The target is a PH domain-containing protein from Rhodococcus, and the sequence used here may cover only one domain of it.

Target sequence: MRLVTADDNFPLAGDADHEQASVWVEMLDREIDEVSAAIEKTEQKALAEHRVGAVDRARRFDAEVERLGAQLRELHRMRRNLTDRFS

Starting binder, a 118-residue nanobody (VHH): EVQLVESGGGLVQPGGSLRLSCAASGFTLSVREMSWVRQAPGKGLEWIGRIDFFGSTSYNPSLQSLVTISRDNSKNTLYLQMNSLRAEDTATYYCARHNSKNREIDYWGQGTTVTVSS

Predicted starting complex, target first:
Amino acid sequence: MRLVTADDNFPLAGDADHEQASVWVEMLDREIDEVSAAIEKTEQKALAEHRVGAVDRARRFDAEVERLGAQLRELHRMRRNLTDRFS
Amino acid sequence: EVQLVESGGGLVQPGGSLRLSCAASGFTLSVREMSWVRQAPGKGLEWIGRIDFFGSTSYNPSLQSLVTISRDNSKNTLYLQMNSLRAEDTATYYCARHNSKNREIDYWGQGTTVTVSS
Repeated sequence: MRLVTADDNFPLAGDADHEQASVWVEMLDREIDEVSAAIEKTEQKALAEHRVGAVDRARRFDAEVERLGAQLRELHRMRRNLTDRFS
Repeated sequence: EVQLVESGGGLVQPGGSLRLSCAASGFTLSVREMSWVRQAPGKGLEWIGRIDFFGSTSYNPSLQSLVTISRDNSKNTLYLQMNSLRAEDTATYYCARHNSKNREIDYWGQGTTVTVSS
């Protein structure tokens, strides 16, 4: 944001930085919700395949859970870094 | 169905050690944050410690030197090692899962009872 030069009601650049960080945190929270839901769905698929003895398919869903878990960990790390930086 | 089953409790003498287990089913332990919590008879809940998303542990400062949390992802099992037990460590011990969205506890085990007595 450009510097304010004429009007004391105009938001300062620091306020714009906090508003932008809030937008990024909100975007991260949406991604966290989506990945969390995907983990739960994929865990249920793995459980269902284990129940019917489909071992290879169950293993593929187990691996997908681990992949989604890595994504979830990264999202929480990014969120923490933003909240620590701008709080 | 999500289940947490604690085991390994029992009677132990003061100064002794004990390892508790928490077998998880219905979800993948390695992608969750988990806590141990205890409740002494007639008392409130006391948080013992947590293993976070990154595998890092954090502990109640008053218990830090006496407890260690670990997990074995191949067995989908969480552990609590307790050392130098005293009568005041007599309690029911619970493992708990943190919700992956808001990180608040969403599932509790049934508990296992530890009695420290001479």

The site is helical. One stretch of the target presents Asp33, Ser36, Glu43 and Leu47, and another presents Val65, Glu66, Gly69, Leu72, Arg73, His76 and Arg77. Numbering runs sequentially along each chain and follows no antibody scheme. All structures and outcomes below are computational predictions, assessed at the interface rather than measured. Each variant is built on and compared with the baseline, the best design so far.

## Arg32Tyr

The binder's Arg32, in CDR1, forms a salt bridge with target Glu43. The Arg32Tyr variant is predicted to bind worse and is dropped. It yields no reliable pose, but loss of the charge pair is a likely cause.

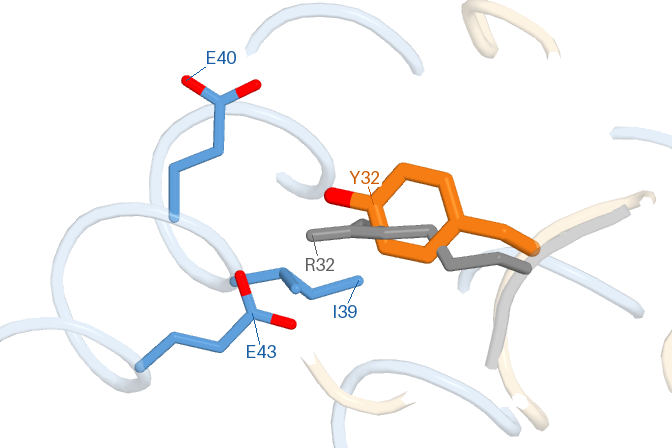
Arg32Tyr laid onto the baseline pose, with the old side chain in gray, the new one in orange, and target Ile39, Glu40 and Glu43 in blue. Only one of the repeated predictions is pictured each time, with dashes for its possible hydrogen bonds; the description keeps to bonds found in a majority of the models.

## Val31Tyr

Val31 in CDR1 rests against target Val65, Glu66 and Gly69. With tyrosine here, the binder is modelled to engage the target less strongly than the baseline does. Its placement is uncertain, and the ring may be too large for a spot so close to the helix.

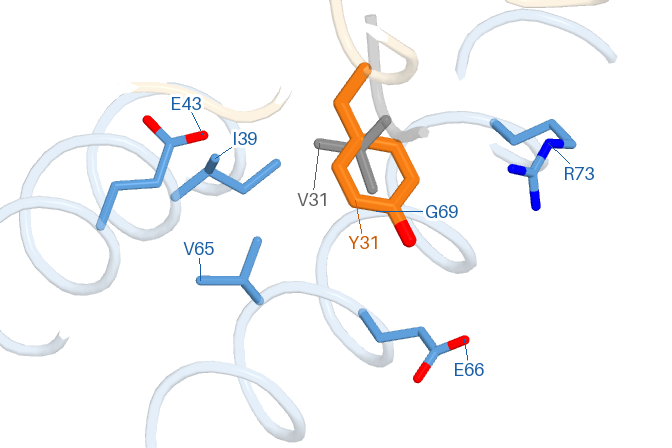
Val31Tyr with target residues including Val65, Glu66 and Gly69.

## Phe53Tyr and Lys101Gln

Phe53 in CDR2 contacts target Leu72, Arg73 and His76, while Lys101 in CDR3 lies against target Asp33 and Ser36. Predicted binding after Phe53Tyr and Lys101Gln together is worse than the baseline's. No dependable pose emerges, and the added hydroxyl, the lost charge or both could be responsible.

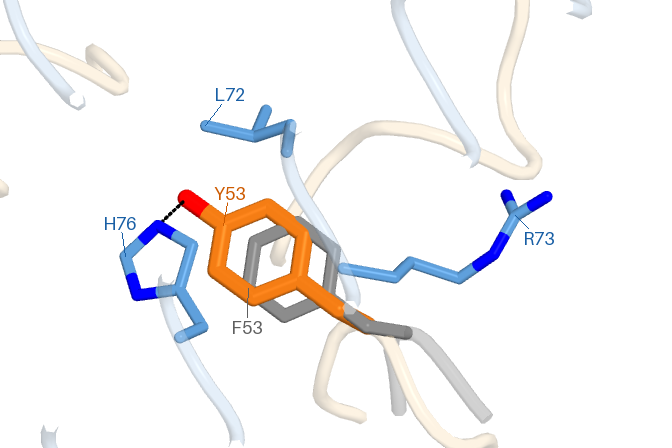
Phe53Tyr with target Leu72, Arg73 and His76.

## Arg32Lys

Lysine replaces the binder arginine that pairs with target Glu43. This variant is expected to bind worse and is set aside. The model cannot place it with confidence. Since the charge is preserved, arginine's reach or hydrogen-bonding geometry probably matters too.

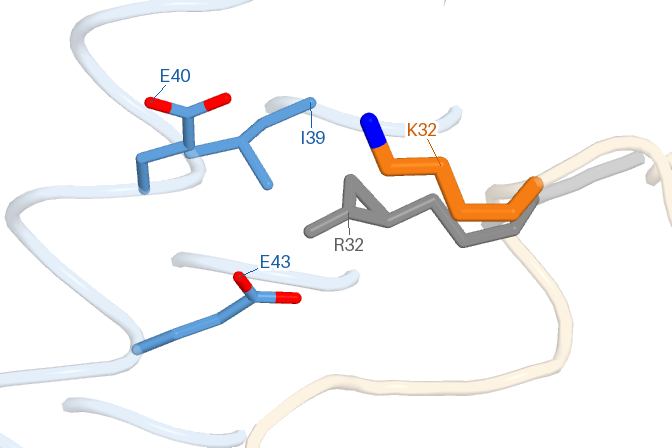
Arg32Lys laid onto the baseline pose, with target Ile39, Glu40 and Glu43.

## Arg103Phe

Arg103 in CDR3 leans on target His76. The Arg103Phe variant is predicted to engage the target far more strongly and becomes the baseline.

Phe103 also lies against His76, and a neutral ring plausibly suits this arginine-flanked histidine better than another positive charge does. Elsewhere, binder Ser30 and Phe53 gain backbone hydrogen bonds to target Arg73, although binder Arg71 now sits near that like charge.

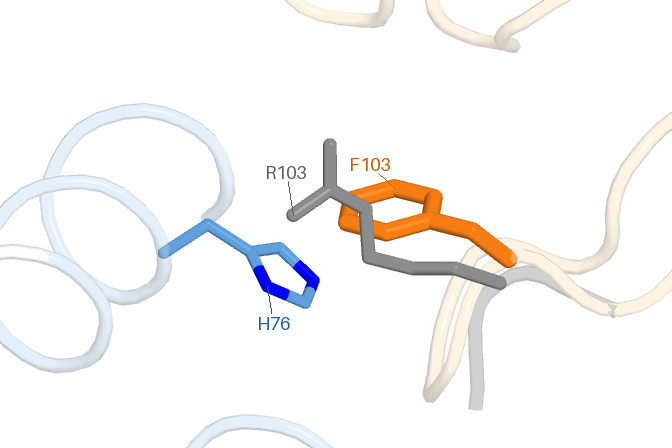
Arg103Phe with target His76.

## Ser30His

Ser30 in CDR1 hydrogen-bonds to target Glu66 and, through its backbone, to Arg73. Computed binding after Ser30His is far worse than the baseline's.

Histidine keeps these bonds and adds packing against Glu66. However, binder Phe54 loses contact with target His76, and binder Arg71 moves away from Arg73. The larger side chain may be nudging neighbouring CDR2 out of position.

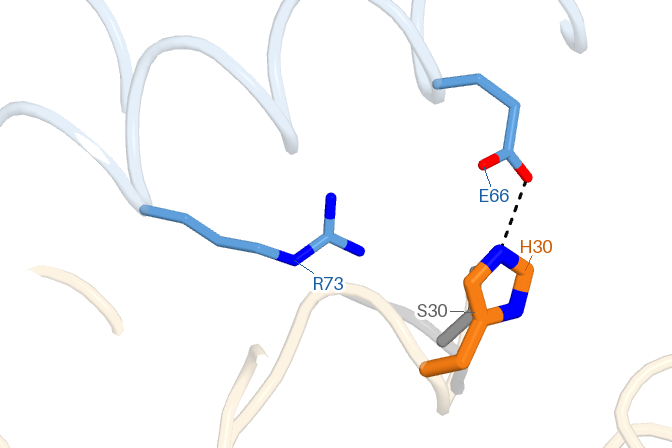
Ser30His with target Glu66 and Arg73.

## Phe53Ile

The binder's Phe53 touches target Leu72, Arg73 and His76, with a backbone hydrogen bond to Arg73. The Phe53Ile variant is predicted to bind better and is carried forward.

Isoleucine holds the Arg73 and His76 contacts but leaves Leu72. Binder Ser100 now meets that leucine and gives up its hydrogen bond to target Ser36, while binder Arg71 no longer crowds Arg73. A more compact hydrophobic side chain may let the loops settle more comfortably.

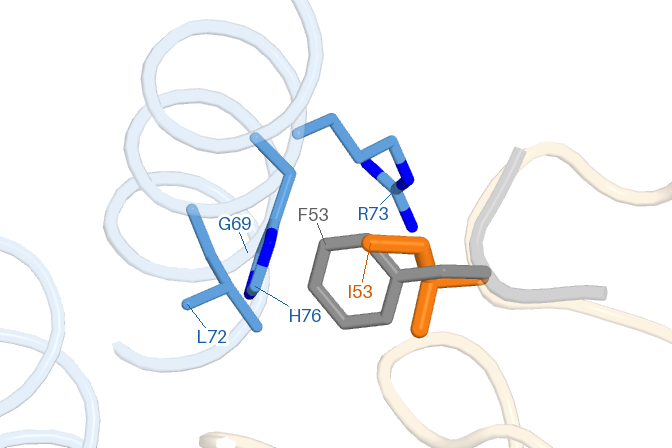
Phe53Ile with target Gly69, Leu72, Arg73 and His76.

## Ile53Pro

Ile53 in CDR2 sits against target Arg73 and His76, and its backbone bonds to Arg73. The proline variant is modelled to engage the target far less strongly than the baseline does. It has no trustworthy pose, possibly because proline's rigid ring distorts the loop.

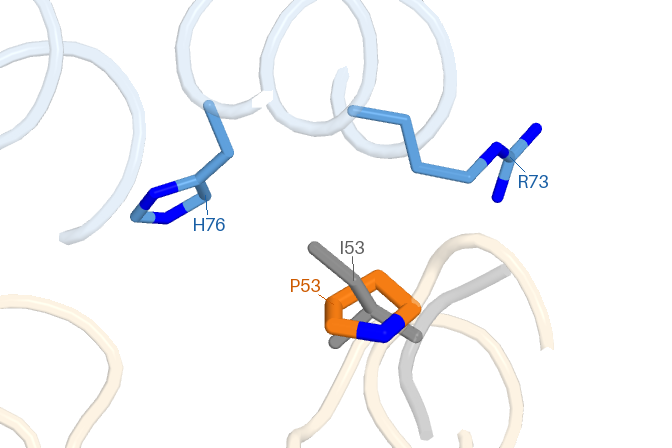
Ile53Pro with target Arg73 and His76.

## Arg32Lys with Ile53 and Phe103

Binder Arg32 still pairs with target Glu43 in the current baseline. Predicted binding after Arg32Lys is far worse in this background. The complex is again poorly defined, and the result supports the inference that charge alone is not enough here.

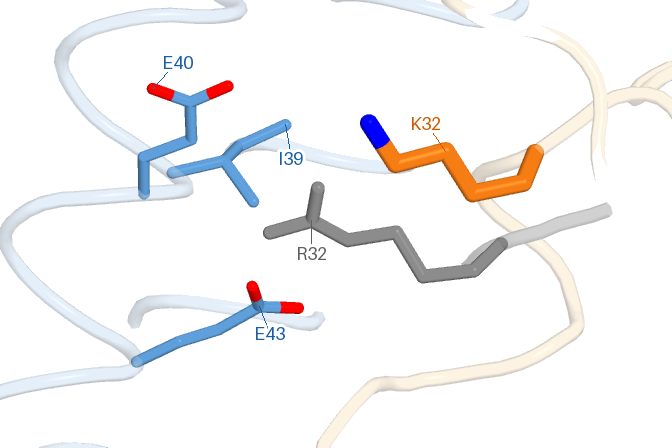
Arg32Lys with target Ile39, Glu40 and Glu43.

## Thr28Gln

Thr28 in CDR1 contacts target Val65 and makes a backbone hydrogen bond to Glu43. The Thr28Gln variant is expected to bind worse and is dropped. Glutamine retains these interactions and adds a hydrogen bond to the backbone of target Asp62, so the contacts do not explain the decline.

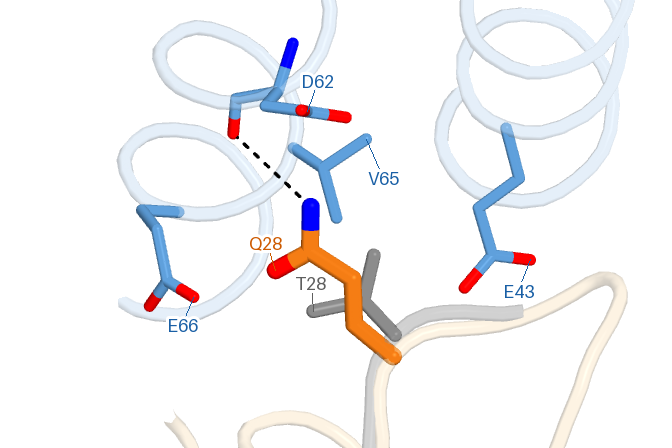
Thr28Gln with target Glu43, Asp62, Val65 and Glu66.

## Thr28Trp

The same binder threonine, beside target Glu43 and Val65, becomes tryptophan. This variant is predicted to engage the target about as strongly as the baseline does, and threonine stays.

Tryptophan preserves the old contacts, reaches target Leu47 and Asp62, and hydrogen-bonds to Asp62. There appears to be room for bulk, but as with glutamine, extra contact brings no computed benefit.

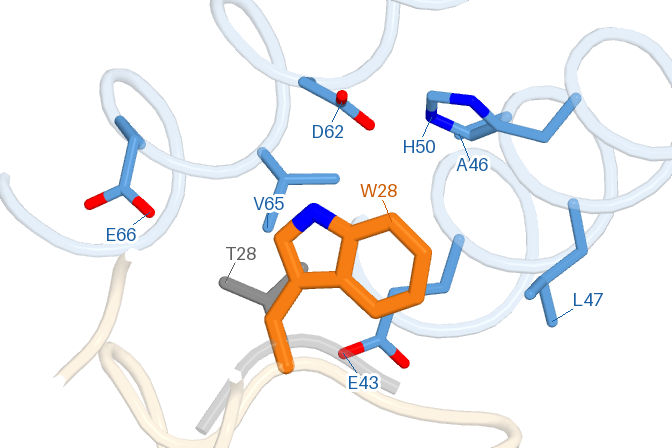
Thr28Trp with target residues including Glu43, Leu47, Asp62 and Val65.

## Lys101Ser

Lys101 in CDR3 lies along target Asp33 and Ser36. Modelled binding after Lys101Ser is worse than the baseline's.

Serine hydrogen-bonds to the same residues, but binder Ser100 slips off target Leu72. The new bonds probably do not make up for losing a long, positive side chain near the acidic Asp33.

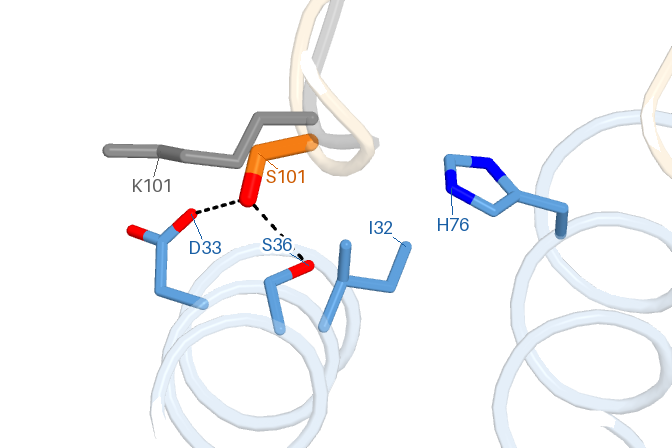
Lys101Ser with target Ile32, Asp33, Ser36 and His76.

## Ser100Gly

Ser100 in CDR3 touches target Leu72 and forms a backbone hydrogen bond to His76. The Ser100Gly variant is predicted to bind far worse and is discarded.

Glycine makes no lasting contact with the target. Binder Ile53 picks up Leu72, but the binder also loses Ser30's bond to Glu66, Val31's contact with Val65 and Lys101's contact with Asp33. Such scattered losses suggest that a more flexible CDR3 unsettles the wider interface.

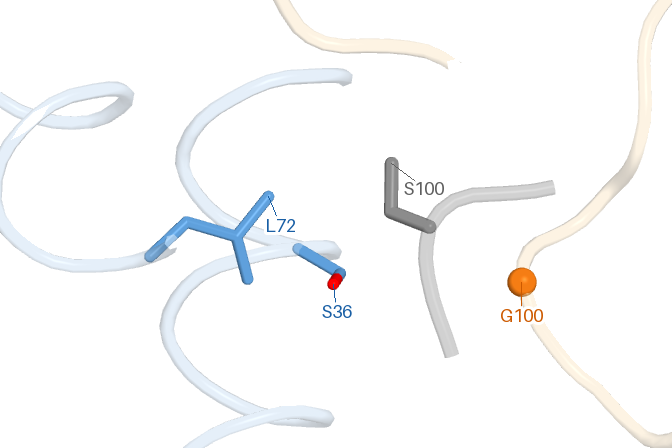
Ser100Gly with target Ser36 and Leu72.

## Gly26Ala and Ser100Asn

Gly26 in CDR1 only grazes target Glu43 and Leu47, while binder Ser100 contacts target Leu72 and His76. With Gly26Ala and Ser100Asn together, the binder is computed to engage the target more strongly, and both substitutions enter the baseline.

Ala26 remains peripheral, Asn100 keeps serine's contacts, and binder Ile53 gains packing against Leu72. A snugger fit around that leucine may be the reason, but neither substitution is tested alone, so the credit cannot be assigned.

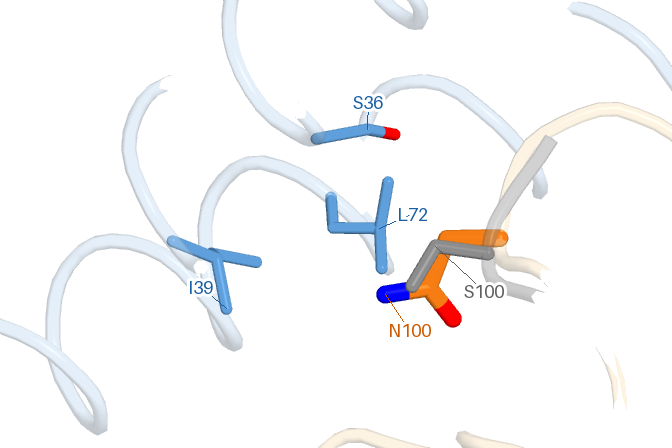
Ser100Asn with target Ser36, Ile39 and Leu72.

## Phe27His

Phe27 in CDR1 makes only marginal contact with target Glu43. Predicted binding after Phe27His is worse than the baseline's. Histidine's contact is just as faint, so the interface offers no explanation. Phenylalanine may instead support the loop from within the nanobody.

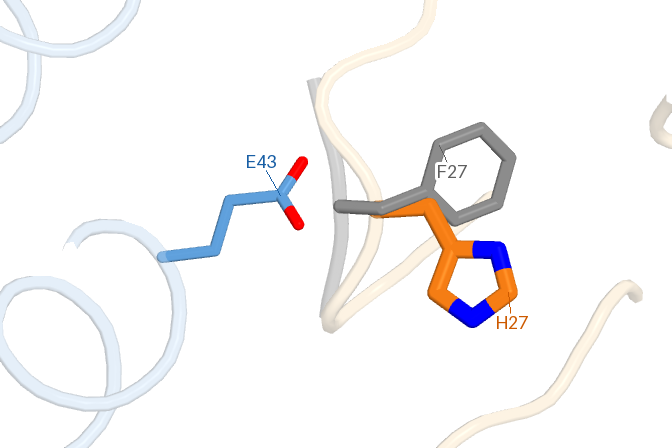
Phe27His with target Glu43.

## Ala26Lys

The binder's Ala26 lightly brushes target Glu43 and Leu47. The Ala26Lys variant shows no clear predicted gain or loss, so alanine stays.

Lysine rests on Leu47, and binder Thr28 gains a hydrogen bond to Glu43. The new positive charge also lies near target Arg51, and that repulsion may cancel the benefit.

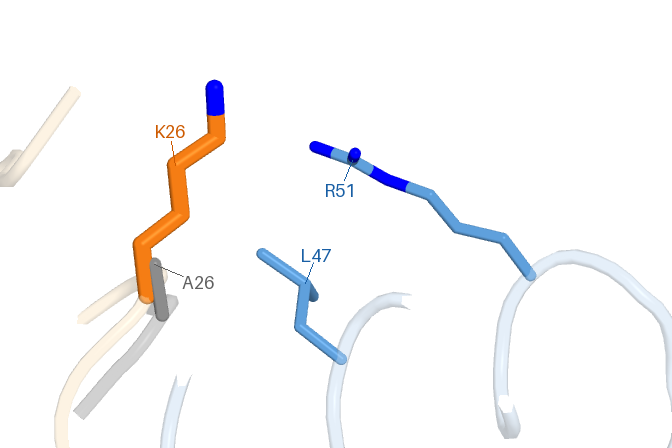
Ala26Lys with target Leu47 and Arg51.

## The resulting design

The best design carries Gly26Ala, Phe53Ile, Ser100Asn and Arg103Phe. It is predicted to bind far better than the starting binder, and its interface is modelled with confidence.

Final sequence: EVQLVESGGGLVQPGGSLRLSCAASAFTLSVREMSWVRQAPGKGLEWIGRIDIFGSTSYNPSLQSLVTISRDNSKNTLYLQMNSLRAEDTATYYCARHNNKNFEIDYWGQGTTVTVSS

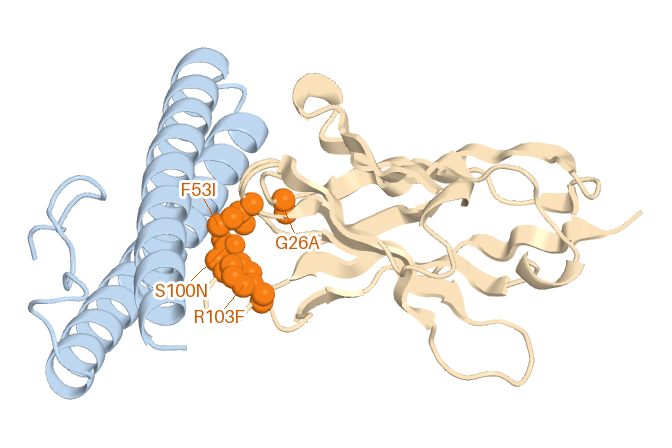
The whole final complex, with the target in pale blue, the binder in pale orange and the side chains that differ from the start as orange spheres.

## What the target wants

Around target Leu72, Arg73 and His76, the predictions favor uncharged, hydrophobic binder side chains. Phe103 against His76 gives the largest gain, isoleucine outperforms phenylalanine at 53, and the unvaried Phe54 covers Arg73, His76 and Arg77. Binder position 100 does best with a side chain that meets Leu72, such as serine or, alongside Ala26, asparagine.

At target Glu43 and Asp33, they favor positive partners: binder Arg32 and Lys101, respectively, which both form salt bridges in the final model. Near target Val65, Glu66 and Gly69, they favor the binder's small Ser30 and Val31. Extra bulk at binder position 28 brings no advantage, even when it adds contacts.

The predictions argue against large rings at binder positions 30 and 31, lysine or tyrosine at 32, histidine at 27 and serine at 101. They also strongly disfavor proline at 53 and glycine at 100, both of which are likely to alter a contacting loop's shape or flexibility.